Side chain by side chain: an antibody Fv against a YdhG-like protein

The starting design was an antibody Fv, modelled with its heavy-chain loops resting against a mostly helical surface of a bacterial YdhG-like domain-containing protein. Every structure and every effect on binding described here came from computation, not from an experiment.

Target: MSAPVVPADVVLALSRHPARVRKQLLDIRLTIFATASATGGVGPLTETLKWGEPAYLTEKTRSGTTIRLGISKLAPDKAAVFFNCRTNLVENFRAHFADTFDFEGNRALIVPASMPLEETPLALCLRMALTYHRRDNG

Starting design: VH: QVQLVQSGAEVKKPGSSVKVSCKASGYFPLIGDMHWVRQAPGQGLEWMGIIDLANGQTYYNQRFKGRVTITADESTSTAYMELSSLRSEDTAVYYCARASIFTKALAYWGQGTLVTVSS VL: DIVMTQTPLSLSVTPGQPASISCRSSQSLLDSDGINLLHWYLQKPGQSPQLLIYKASDRQSGVPDRFSGSGSGTDFTLKISRVEAEDVGVYYCMQNLEYPPTFGQGTKLEIK

Binder residues carry H: for the heavy chain or L: for the light chain, and unprefixed residues belong to the target. Numbering runs sequentially along each chain rather than following an antibody scheme.

In CDR-H3, the side chains of H:S100 and H:Y108 and the backbone of H:I101 hydrogen-bonded to E118, while H:I101 and H:F102 lay against L30. In CDR-H1, H:Y27 met F97, P121 and L124, and H:P29 met A123. H:A54 in CDR-H2 rested on A38. From the framework, H:V2 touched E119 and H:E74 formed a salt bridge with R127. Each round was built on the best design so far, called the baseline, and compared with it.

Round one, S to K at position H:100, was predicted to impair binding severely. The serine hydroxyl had bonded to E118, whereas the lysine variant could not be placed reliably. Lysine can pair with glutamate, but this spot may have lacked room for so long a side chain.

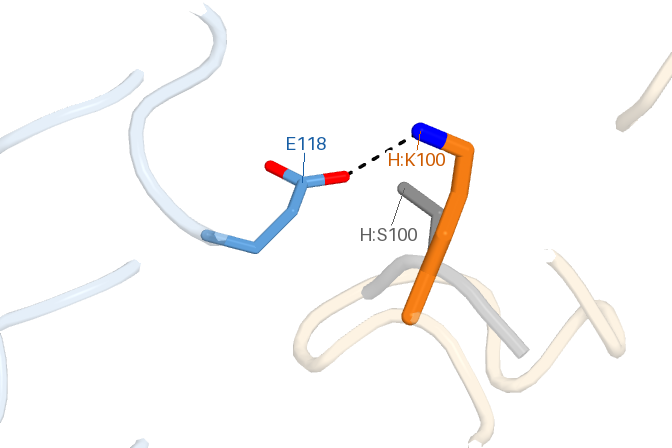
S to K at position H:100 beside E118, with the old side chain gray, the new one orange and the target residue blue. In every panel, a dashed line is a polar contact in that particular model; a bond that most other predictions lack is treated as absent in the text.

Carrying K to R at position H:104 in round two, the modelled complex appeared about as stable as the baseline. The lysine had only grazed M1, and the arginine found no lasting partner. The backbone bond from H:I101 to E118 disappeared without an evident cost. The substitution was not kept.

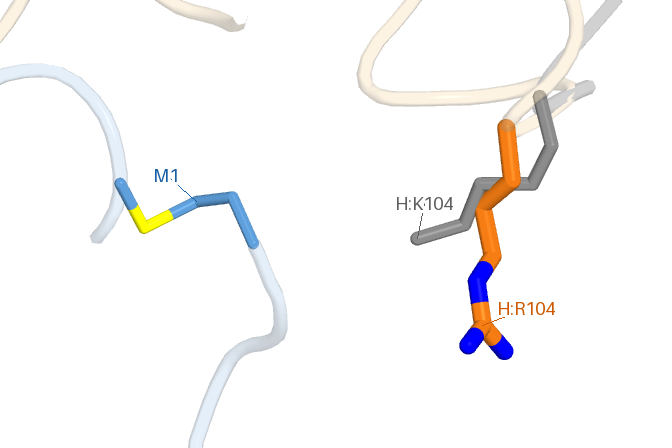
K to R at position H:104, shown with M1.

Round three combined Y to T at position H:27 with Y to R at position H:108, and the predicted interaction lost a great deal of strength. One ring had covered F97, P121 and L124, and the other had lain along E118 and E119. Without them, no dependable binding arrangement emerged, though this round could not divide the blame.

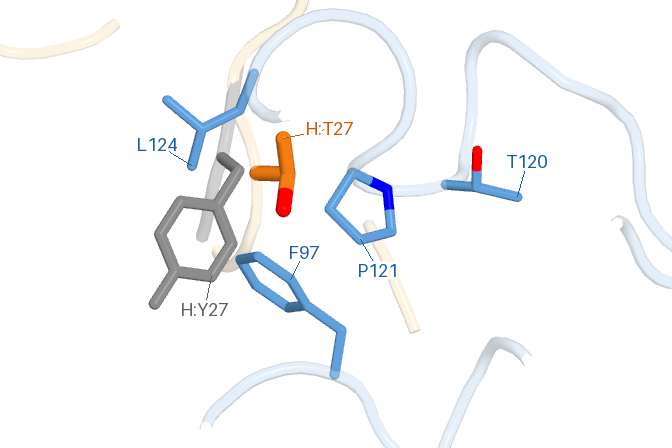
Y to T at position H:27, shown with F97, T120, P121 and L124.

In round four, F to H at position H:102 lowered predicted affinity. Phenylalanine had nestled among D27, L30, L117 and E118, while the histidine's placement was uncertain. A smaller, more polar ring was presumably a poorer partner for the two leucines.

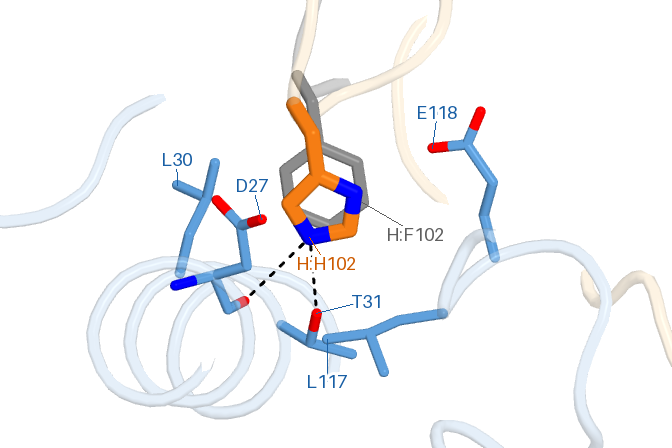
F to H at position H:102, shown with D27, L30, T31, L117 and E118.

Round five, Y to N at position H:108, weakened predicted binding by a wide margin. Tyrosine had supplied a hydrogen bond to E118 and a broad face against E118 and E119, and the variant gave no trustworthy structure. Asparagine can also hydrogen-bond, so what it lacked was likely the ring's reach and surface.

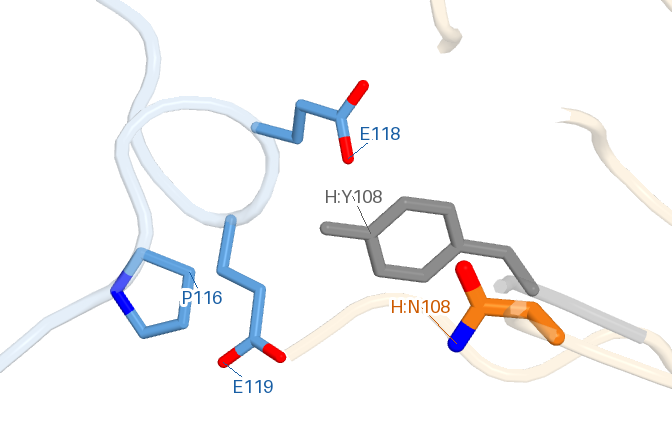
Y to N at position H:108, shown with P116, E118 and E119.

With Y to W at position H:108 in round six, the modelled complex appeared more stable and became the baseline. Tryptophan still lay against E118 but hydrogen-bonded to E119 instead. Elsewhere, H:L30 picked up R127 and H:P29 left A123. A large aromatic side chain with a hydrogen-bond donor seemed to suit the two glutamates.

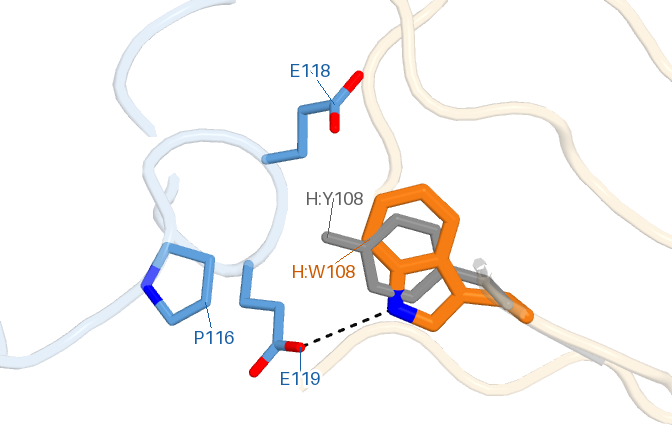
Y to W at position H:108, shown with P116, E118 and E119.

Round seven tried S to T at position H:100, and the computed interaction became far weaker. Threonine retains a hydroxyl like the one that had bonded to E118, yet the variant had no reliable fit. Together with the lysine result, this suggested a space too tight for even an extra methyl group.

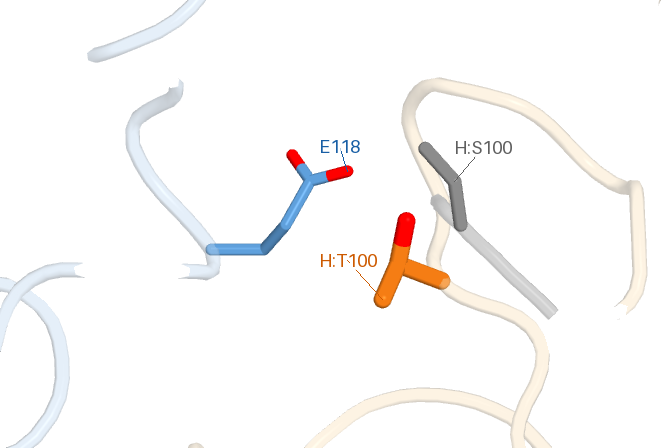
S to T at position H:100, shown with E118.

In round eight, Y to M at position H:27 plus F to Y at position H:102 reduced expected affinity. H:Y27 had been lying on F97, T120 and P121, but methionine merely brushed E118. H:Y102 kept the phenylalanine's neighbours and added a hydrogen bond to T31. The lost packing at H:27 looked the likelier cause, although neither substitution was tested alone.

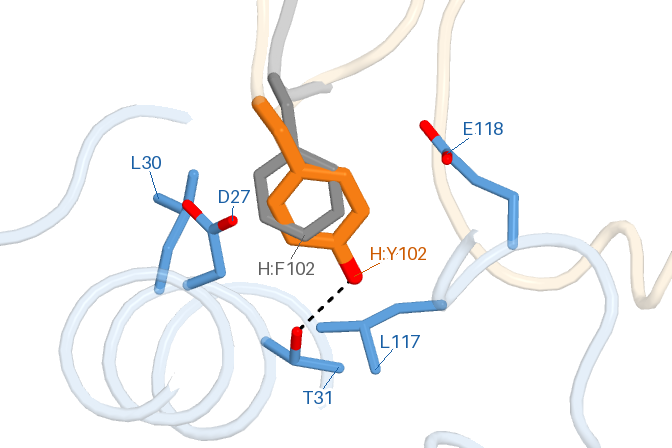
F to Y at position H:102, shown with D27, L30, T31, L117 and E118.

Round nine paired L to I at position H:30 with A to S at position H:54, which was predicted to improve binding, and both were carried forward. Leucine had reached only R127, whereas isoleucine also met A123 and L124. Serine sat on A38 as alanine had. The wider hydrophobic contact offered a plausible explanation, but the credit belonged to the pair.

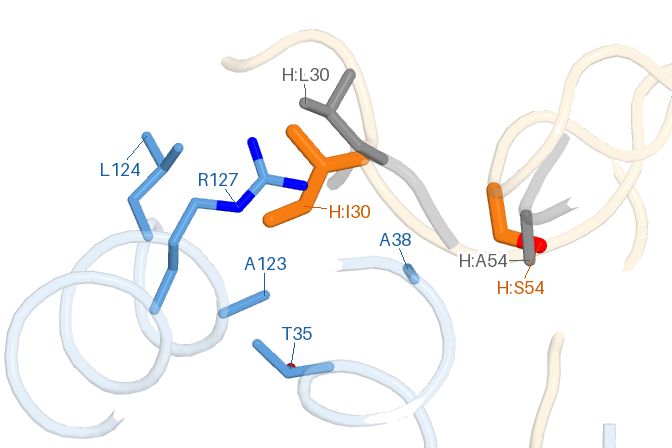
L to I at position H:30 and A to S at position H:54, shown with T35, A38, A123, L124 and R127.

Carrying I to W at position H:101 in round ten, the modelled complex appeared far less stable. Isoleucine had pressed against the target's L30 while its backbone bonded to E118. The tryptophan variant could not be positioned with confidence, perhaps because its bulk kept the loop from seating.

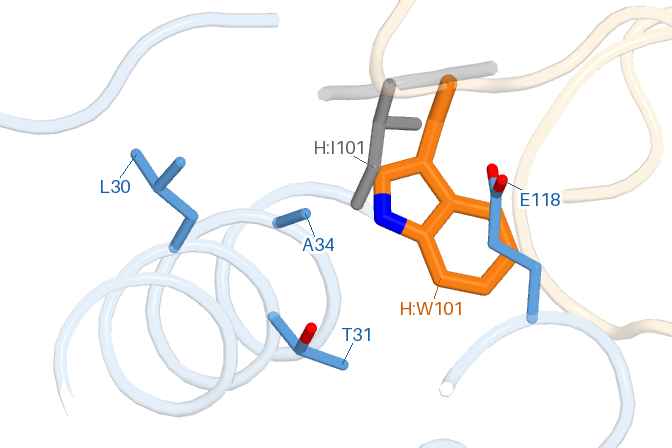
I to W at position H:101, shown with L30, T31, A34 and E118.

Round eleven brought L to P at position H:53, and the predicted interaction gained strength, giving a new baseline. Leucine had made no consistent contact, and proline only skimmed S37 and A38. Meanwhile, CDR-H1 changed partners: H:Y27 traded T120 and P121 for L124, H:F28 reached T120, and H:P29 took over A123 from H:I30. Proline restricts the backbone, so the benefit may have come indirectly through loop shape.

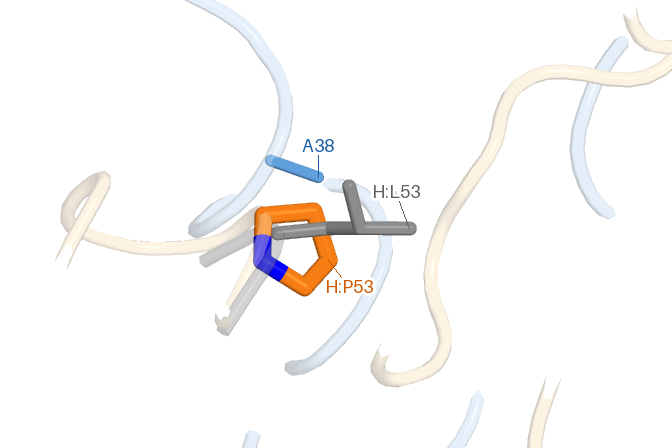
L to P at position H:53, shown with A38 and with the old binder laid onto the new pose.

In round twelve, S to Y at position L:61 together with Y to K at position L:99 raised predicted affinity, and both were kept. In CDR-L2, serine had scarcely reached P116 and E119, but tyrosine lay against both. H:W108 also regained its hydrogen bond to E119, which had lapsed. Position L:99 had no stable target contact before or after, so the new ring seemed the likelier contributor, though it was not tested separately.

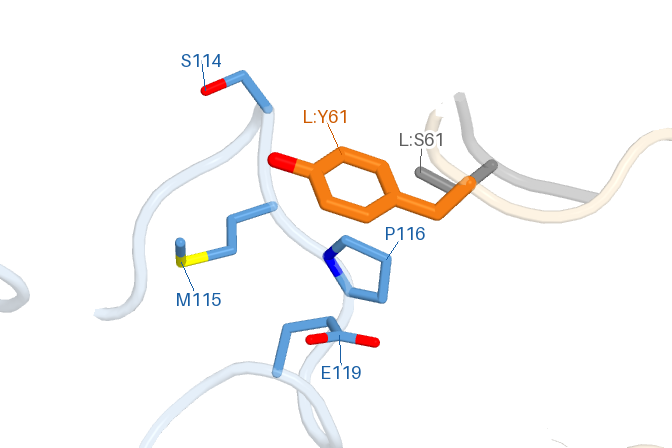
S to Y at position L:61, shown with S114, M115, P116 and E119.

Round thirteen joined Y to R at position H:27 with R to I at position H:98, and this was predicted to impair binding greatly. Tyrosine had rested on F97 and L124, and H:R98 had lightly touched E118. The variant's placement was unresolved. Putting a charge on a hydrophobic patch could have hurt, as could removing one near E118.

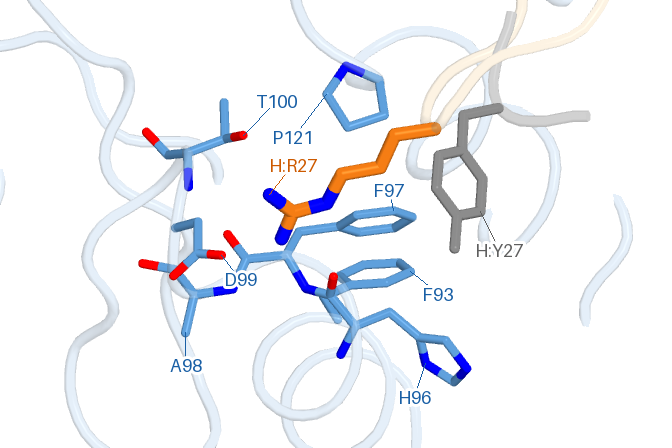
Y to R at position H:27, with the variant laid onto the earlier design's pose and target residues including F93, H96, F97 and P121.

With S to K at position H:100 applied to the updated baseline in round fourteen, the modelled complex appeared much less stable. Serine had still been bonded to E118, and lysine again left no credible fit. The gains elsewhere had apparently made this position no more tolerant.

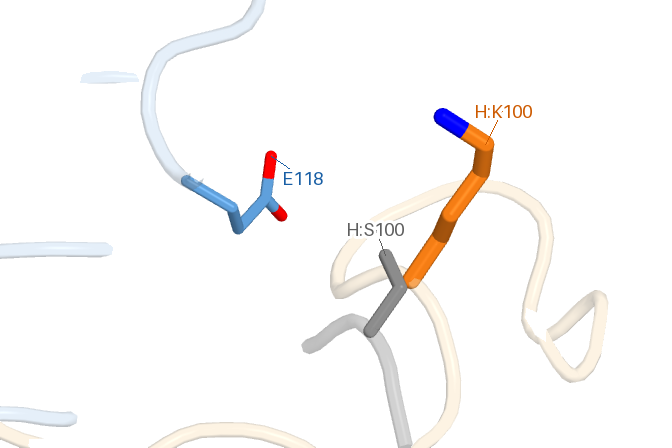
S to K at position H:100, shown with E118.

The best design overall came from round twelve and was predicted to bind far better than the start. It carried H:I30, H:P53, H:S54, H:W108, L:Y61 and L:K99.

Final design: VH: QVQLVQSGAEVKKPGSSVKVSCKASGYFPIIGDMHWVRQAPGQGLEWMGIIDPSNGQTYYNQRFKGRVTITADESTSTAYMELSSLRSEDTAVYYCARASIFTKALAWWGQGTLVTVSS VL: DIVMTQTPLSLSVTPGQPASISCRSSQSLLDSDGINLLHWYLQKPGQSPQLLIYKASDRQYGVPDRFSGSGSGTDFTLKISRVEAEDVGVYYCMQNLEKPPTFGQGTKLEIK

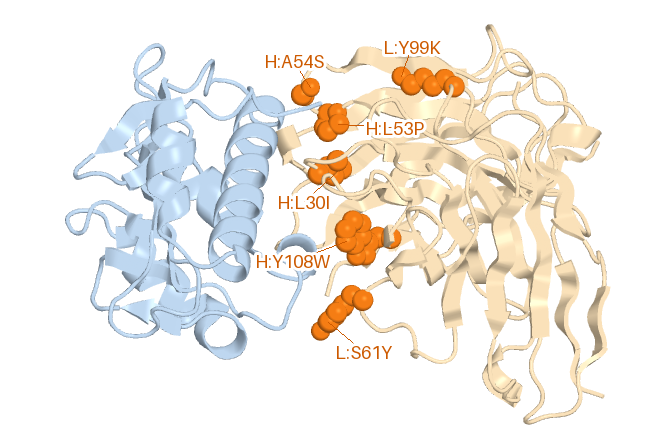
The whole final complex, with the target pale blue, the binder pale orange and the side chains that differ from the start as orange spheres.

Against this target, the predictions favored a CDR-H3 fitted closely around E118: a small serine to hydrogen-bond from H:100, a moderately sized isoleucine at H:101, and a nonpolar ring at H:102 against L30 and L117. At H:108 they preferred a large aromatic donor, with tryptophan ahead of tyrosine. Around that core, they favored proline at H:53 and, on the evidence of paired substitutions only, tyrosine at H:27 on F97 and L124, isoleucine at H:30 and tyrosine at L:61. They argued against extra bulk at H:100 or H:101, smaller polar replacements for the rings at H:102 and H:108, and adding a positive charge simply because a glutamate lay nearby.